Designing a nanobody against an Oceanobacillus HPr family protein

The target is an HPr family phosphocarrier protein from Oceanobacillus. The site combines aromatic and aliphatic residues on several strands with loops rich in acidic side chains.

Target sequence: MDKIGSYKIKLNDNMHMKEVLKLHQIASNCSSNIYLYREQMIADTKNLPKLLSFFLTTSADQTFSMIIDGENAEKDHKEITSFLERDTINVLYEADYHINEDESIVI

The binder is a 126-residue nanobody, starting from this sequence: EVQLLESGGGLVQPGGSLRLSCAASGFTFSGYAMSWVRQAPGKGPEWVSGISGGDGSTYYADSVQGRFTISRDNSKNTLYLQMNSLRAEDTAVYYCARSLQLRGRFIEVADDGDSRGQGTLVTVSS

Predicted complex (target, then binder):
Amino acid sequence: MDKIGSYKIKLNDNMHMKEVLKLHQIASNCSSNIYLYREQMIADTKNLPKLLSFFLTTSADQTFSMIIDGENAEKDHKEITSFLERDTINVLYEADYHINEDESIVI
Amino acid sequence: EVQLLESGGGLVQPGGSLRLSCAASGFTFSGYAMSWVRQAPGKGPEWVSGISGGDGSTYYADSVQGRFTISRDNSKNTLYLQMNSLRAEDTAVYYCARSLQLRGRFIEVADDGDSRGQGTLVTVSS
């Protein structure tokens, strides 16, 4: 049984370079894989060029999803949730999914 | 507007074959991963097969591996599922779905206004 979490996020302001680099650092230390998804664009947060491109093309007031594929240690989960408390970020809702081998889900 | 229209279902005997089609419009078809998802009566949706948007790599659920073949024709915006050696347990409504591929996992995505199509019924019965 696998776990997928998601956050629906709206930016209150444009992301600054320091914030993008911090997210990349957090994601690079996590055991899970973290993706950002908006419309027809997906960015693996461990891929810095893709992550930068994602935020450069994301305007303030647009929404996107952060998808967390896999389990994280409590420490890493806390770093993710702490990052999401930034003033630039507004979490609209959160959902968790537990996926059996053959299940299909919609996010 | 995203539209997905499945066709090719029908009644077939065990061991038989069917070829499903999915006509896609309203998005850049070649840029997306695509999946077939099926739903048997009284059961939840089950992922069947997926195909990458980039290199066209194909992936299958264990229950259909070796019997089903997914393919796409980007020039016709069409997704296909060739189903061989059909069994009674393959009976379901089959849907095509626009997907995200996450390290070998396919997840359906629905933006506002997105939906699966009506699906196409496959019945495998003696």

Numbering runs sequentially along each chain, not by an antibody scheme. At the start, the binder's CDR3 loop pairs backbone to backbone with target Ile105 and Ile107, while CDR1 meets target Glu39 and Gln40. Each design modifies the best so far, called the template. All structures and binding changes here are computed predictions, not experimental observations.

1. Problem: Does the binder gain or lose affinity with Tyr32 to Phe in CDR1 and Glu108 to Leu in CDR3? Solution: Predicted affinity falls sharply. The substitutions remove groups that hydrogen-bond to the target's Glu39 backbone and Ser104, respectively. Either loss may matter, but no reliable complex emerges to show it.

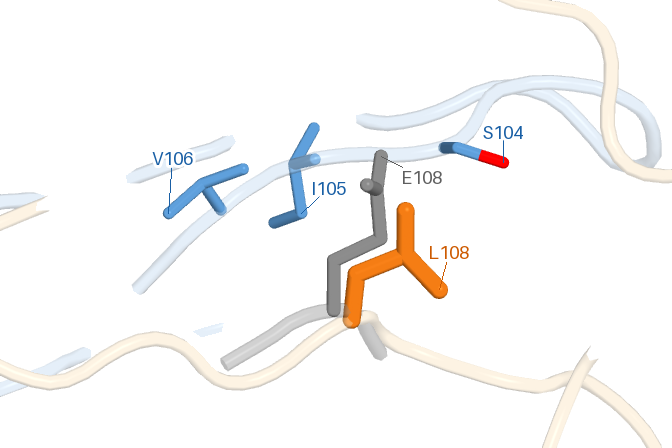
Glu108 to Leu near target Ser104, Ile105 and Val106, with the old side chain gray, the new one orange and target residues blue. Throughout, dashed lines are the polar contacts of just the one model drawn; the text follows the consensus of the predictions, so the two can differ.

2. Problem: What happens to binding with Leu100 to Trp and Arg103 to Glu, both in CDR3? Solution: It is predicted to get much weaker. In the template, Leu100 rests against target Tyr37 and Ile42, and Arg103 hydrogen-bonds to target Asn33. Tryptophan may be too bulky, or glutamate unwelcome on this acidic surface, but the variant cannot be placed confidently.

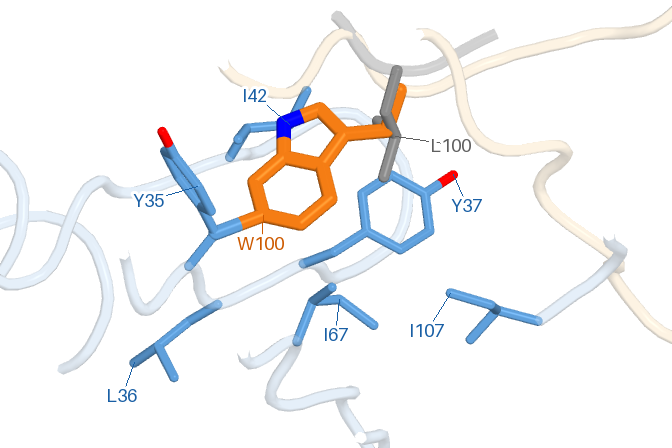
Leu100 to Trp among target Tyr35, Tyr37, Ile42 and Ile67.

3. Problem: Following Ile107 to Arg in CDR3, how does the binder compare with the template? Solution: It is predicted to bind worse. The isoleucine nestles among target Ile4, Ile105 and Ile107. Arginine gains a salt bridge to target Asp2 but loses the Ile105 contact, and binder Ala110 loses a backbone hydrogen bond. This patch appears to prefer a nonpolar partner.

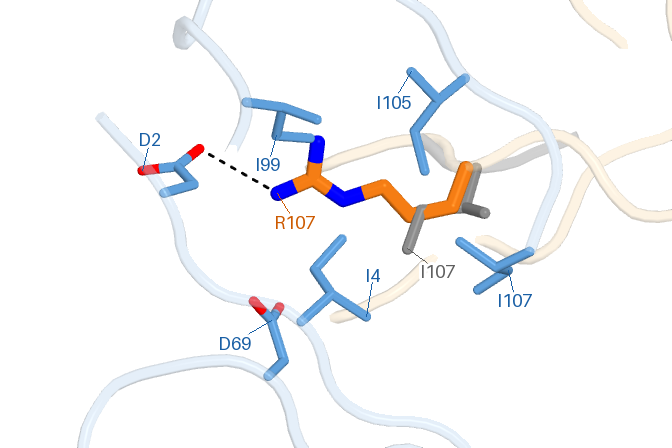
Binder Ile107 to Arg near target Asp2, Ile4, Ile105 and Ile107.

4. Problem: What is the impact of Tyr32 to Phe with Val109 to Ile in CDR3? Solution: Computed binding strength decreases. Position 32 loses the hydroxyl that bonds to the target's Glu39 backbone, while position 109, which touched target Tyr37, grows. Without a dependable structure, the cause stays open.

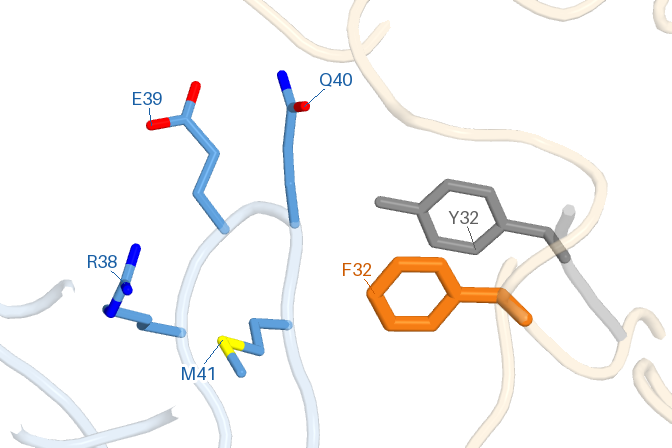
Tyr32 to Phe beside target Glu39 and Gln40.

5. Problem: Is affinity gained or lost with Tyr32 to Arg and, in CDR3, Leu102 to Ile? Solution: Neither; predicted affinity is about the same, so the template stays. Arg32 keeps the bond to target Glu39 and adds one to Tyr37, while Ile102 touches target Ile67 as well as Tyr35. Binder Arg103 trades target Asn33 for a salt bridge with Asp69. Gains and losses may cancel.

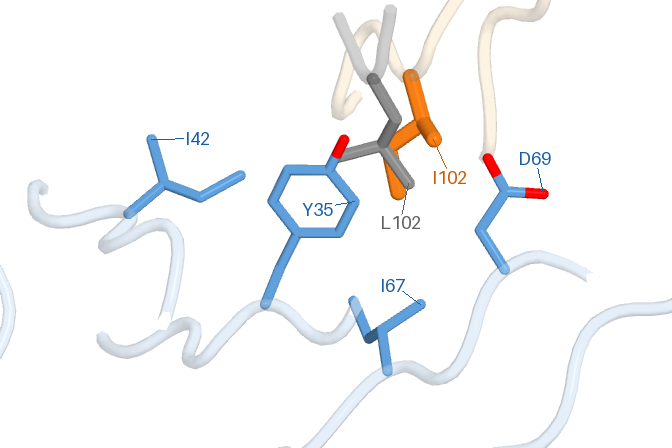
Leu102 to Ile near target Tyr35, Ile42, Ile67 and Asp69.

6. Problem: What happens if we go with Glu108 to Ile and Asp111 to Phe in CDR3? Solution: Modelled binding is roughly unchanged, and neither is kept. Ile108 loses the hydrogen bond to target Ser104 but preserves the backbone pairing. Phe111 exchanges a hydrogen bond to target Tyr37 for packing against Val106, and the binder shifts. Nonpolar contact may offset the lost bonds.

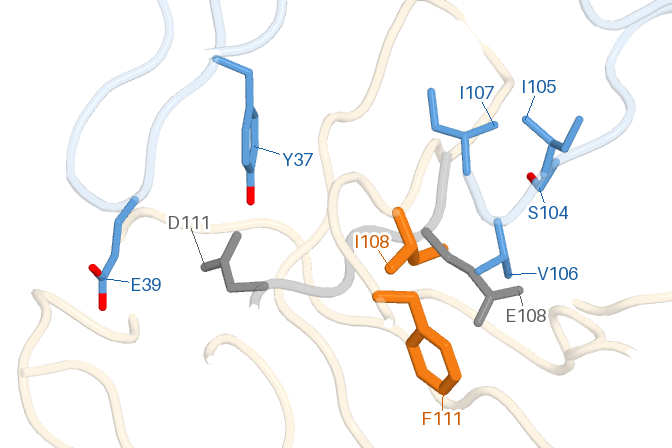
Glu108 to Ile and Asp111 to Phe, with target Tyr37, Ser104 and Val106.

7. Problem: After Glu108 to Arg and Asp111 to Glu, how does the binder compare? Solution: It is expected to bind far worse than the template. The original residues hydrogen-bond to target Ser104 and Tyr37. Reversing one charge and lengthening the other side chain may disturb the fit, but the new arrangement is too uncertain to tell.

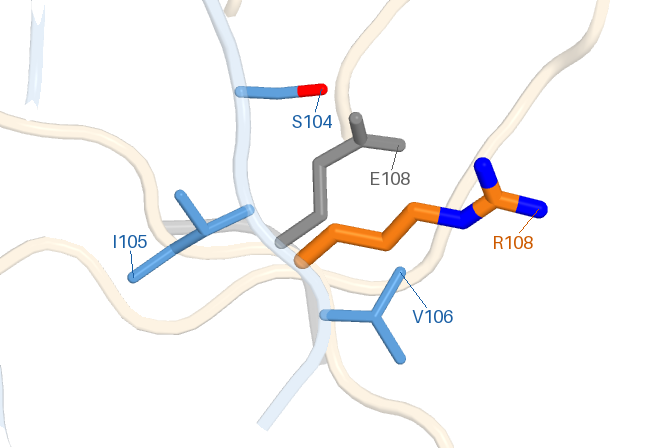
Glu108 to Arg beside target Ser104, Ile105 and Val106.

8. Problem: How do Ser99 to Thr and Glu108 to Tyr, both in CDR3, affect binding strength? Solution: It is predicted to increase, and this design becomes the template. Ser99 had no steady contact, whereas threonine grazes target Tyr37 and Ile42. Tyr108 retains the backbone pairing and contact with target Val106. The binder shifts, bringing framework Pro45 and Trp47 against target Val106 and Ser104. Neither substitution can be credited alone.

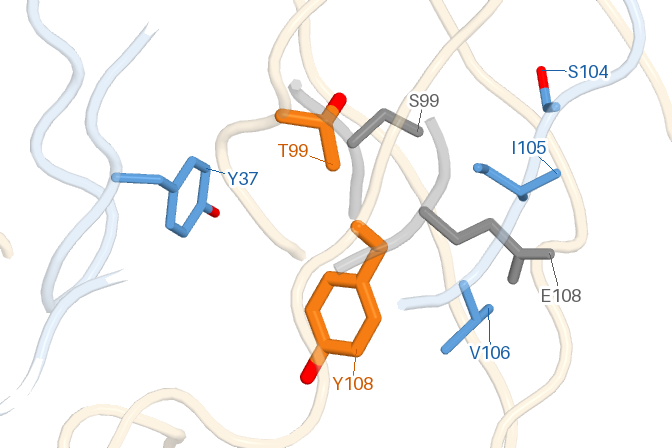
Glu108 to Tyr and Ser99 to Thr, with target Tyr37, Ser104 and Val106.

9. Problem: Does the Thr99 to Val variant gain or lose affinity? Solution: It loses predicted affinity. Valine has a similar shape but no hydroxyl, and it brushes only target Ile42, no longer Tyr37. Such faint contacts do not readily explain the drop.

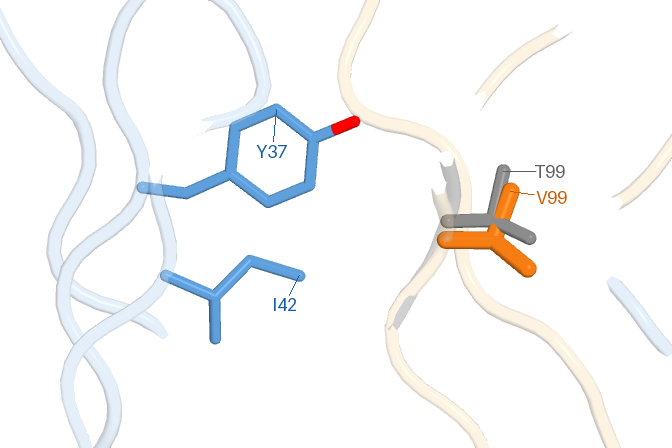
Thr99 to Val near target Tyr37 and Ile42.

10. Problem: What happens when Thr99 to Val accompanies Phe106 to Ile in CDR3? Solution: Computed binding gets much weaker, with no trustworthy placement. In the template, Phe106 bonds through its backbone to target Ser104 and Ile105. Since Val99 alone costs less, the branched isoleucine probably adds harm, perhaps by altering the loop's shape.

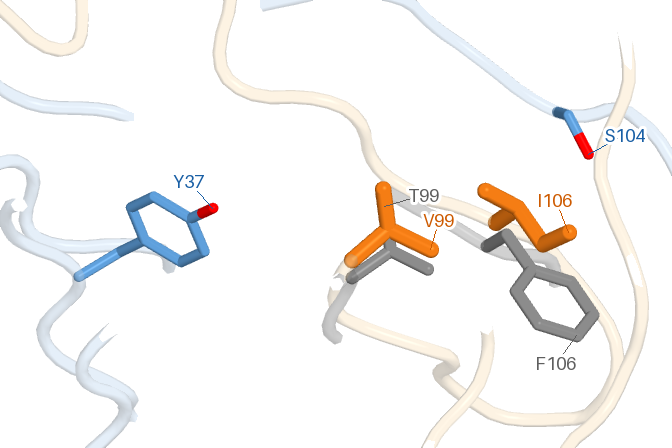
Phe106 to Ile and Thr99 to Val, with target Tyr37 and Ser104.

11. Problem: Following Arg98 to Thr in CDR3, how does the binder compare with the template? Solution: It is predicted to bind far better and becomes the template. Arginine's side chain bonded to the backbone of target Gln40; threonine bonds to that residue's side chain. Binder Tyr32 and Asp114 also gain contacts with Gln40, and Asp111 forms a salt bridge with target Lys8. The smaller residue may let the target loop settle closer.

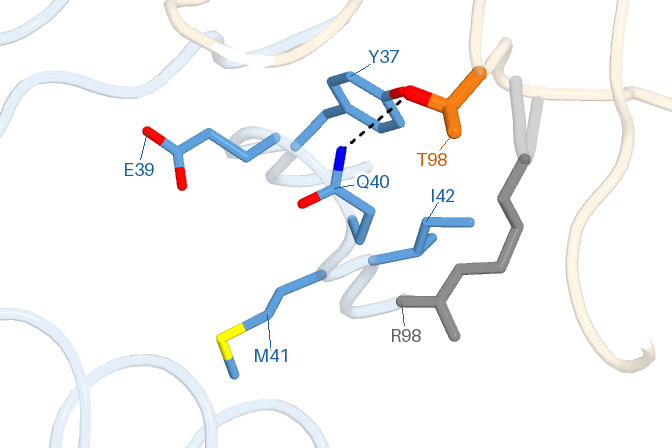
Arg98 to Thr near target Tyr37, Glu39 and Gln40.

12. Problem: What is the impact of Tyr32 to Phe with Thr98 to Arg? Solution: Predicted binding strength decreases greatly. Phe32 loses tyrosine's hydrogen bond and packing with target Gln40, and the new bonds from binder Asp111 and Asp114 disappear. Undoing the previous substitution probably explains much of this, though the missing hydroxyl may contribute.

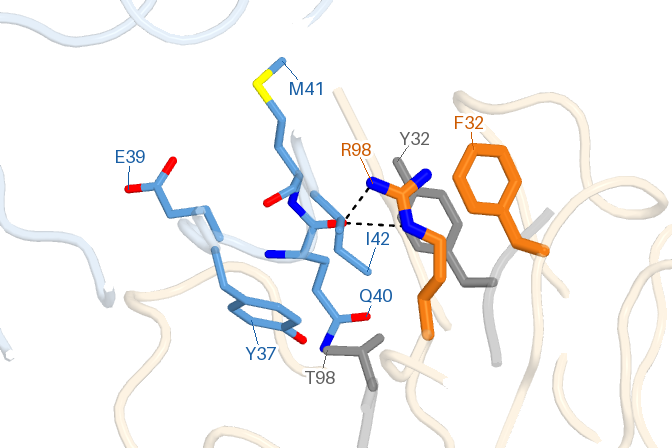
Thr98 to Arg and Tyr32 to Phe around target Tyr37, Glu39 and Gln40.

13. Problem: Is affinity gained or lost with Tyr32 to Met and, in CDR3, Ala110 to Lys? Solution: Predicted affinity rises, and both enter the template. Flexible Met32 still lies against target Gln40, without a hydrogen bond. Lys110 keeps the backbone bond to target Ile107, and its longer chain reaches Val106. Binder Thr98 and Asp114 gain bonds to target Glu39, although the Lys8 salt bridge goes. The two contributions cannot be separated.

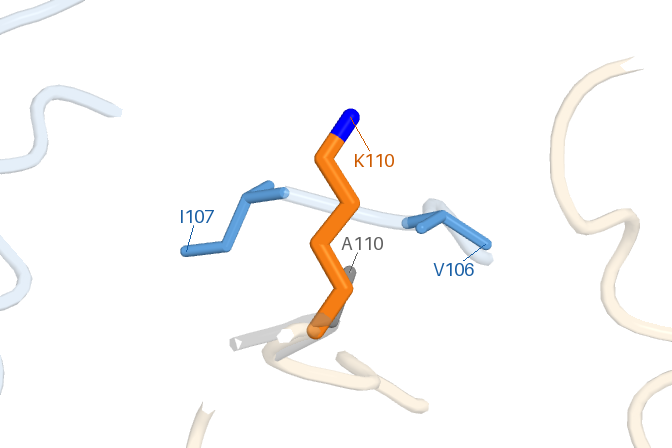
Ala110 to Lys beside target Val106 and Ile107.

14. Problem: What happens with Leu100 to Met and Asp111 to Tyr? Solution: Modelled binding gets much weaker. Methionine keeps leucine's contacts with target Tyr37, Ile42 and Ile67 and adds Tyr35. However, Tyr111 loses the backbone bond to target Lys8, and binder Thr98 loses bonds to target Tyr37 and Glu39. Those losses may outweigh the added packing.

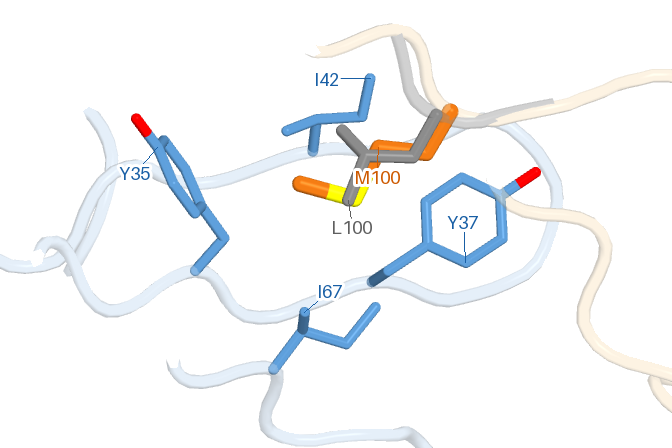
Leu100 to Met among target Tyr35, Tyr37, Ile42 and Ile67.

15. Problem: After Arg105 to Asn in CDR3, how does the binder compare? Solution: It is expected to bind far worse than the template. Asparagine still hydrogen-bonds to the target backbone, but loses the salt bridge to target Asp2 and packing against Ile4 and Asp102. Arginine's reach and charge both seem suited to this acidic region.

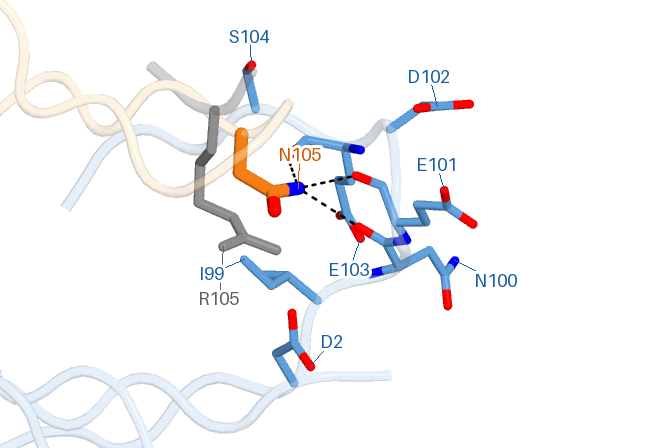
Arg105 to Asn near target Asp2, Ile99, Asp102 and Glu103.

16. Problem: How do Phe106 to Leu and Gly113 to Glu, both in CDR3, affect binding strength? Solution: It drops steeply in the prediction. Leu106 keeps its backbone bonds, while Glu113 loses glycine's light touch on target Glu39, and binder Thr98 and Leu100 shed contacts. Repulsion from Glu39, reduced flexibility or the missing aromatic ring could each be responsible.

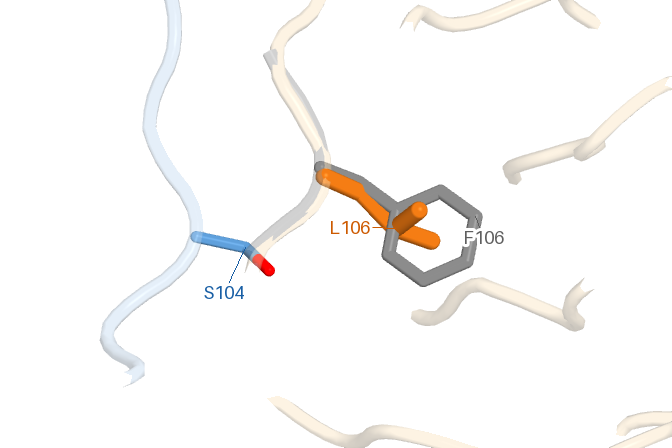
Phe106 to Leu beside target Ser104.

17. Problem: Does the binder gain or lose affinity with Ile107 to Trp and Lys110 to Val? Solution: Predicted affinity falls sharply. Tryptophan keeps isoleucine's partners and also reaches target Asp69, while Val110 loses the backbone bond to target Ile107 and the contact with Val106. Bulk at one position or branching at the other may strain the pairing.

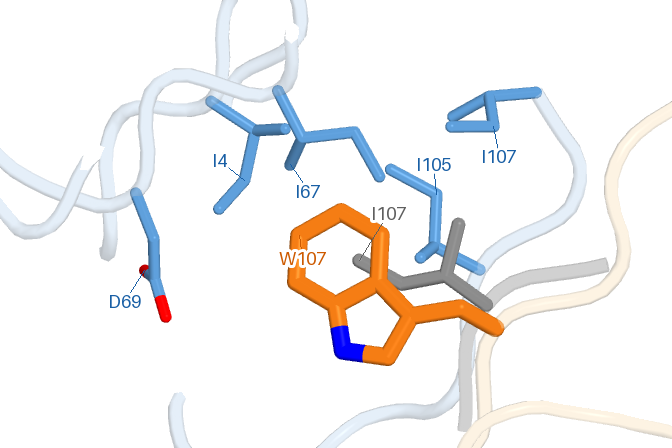
Binder Ile107 to Trp among target Ile4, Ile67, Asp69, Ile105 and Ile107.

The best overall is design 13, which carries Tyr32 to Met, Arg98 to Thr, Ser99 to Thr, Glu108 to Tyr and Ala110 to Lys. It is predicted to bind far better than the start, with a confidently modelled interface.

Final sequence: EVQLLESGGGLVQPGGSLRLSCAASGFTFSGMAMSWVRQAPGKGPEWVSGISGGDGSTYYADSVQGRFTISRDNSKNTLYLQMNSLRAEDTAVYYCATTLQLRGRFIYVKDDGDSRGQGTLVTVSS

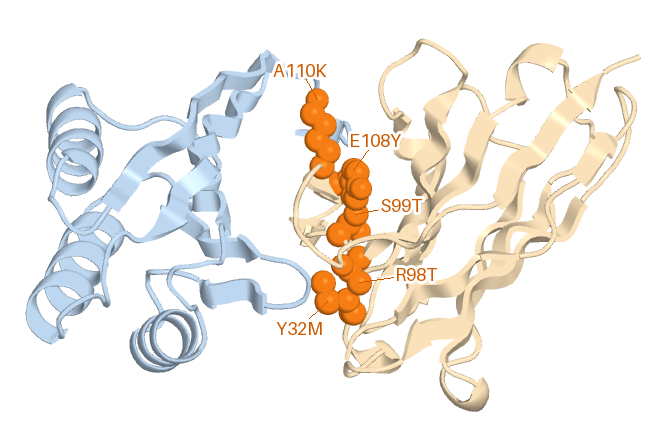
The final complex, with the target pale blue, the binder pale orange and side chains that differ from the start as orange spheres.

The predictions favor a binder whose residues 106, 108 and 110 pair their backbones with target Ile105 and Ile107. Phe106, Tyr108 and Lys110 suit this stretch, with the last two lying against target Val106. Alongside, medium-sized aliphatic residues (binder Leu100, Ile107 and Val109) cover the target's tyrosine and isoleucine patch, and the long, positive Arg105 reaches target Asp2.

At the target's Glu39 and Gln40 loop, the clearest preference is for small, polar threonine over arginine at binder position 98. Threonine also beats valine at 99, and methionine works at 32.

The predictions argue against arginine at binder position 107 and asparagine at 105. Phe32, larger or longer residues at 100, Trp107 and aliphatic replacements for Phe106 also look best avoided, although each appears only alongside another substitution.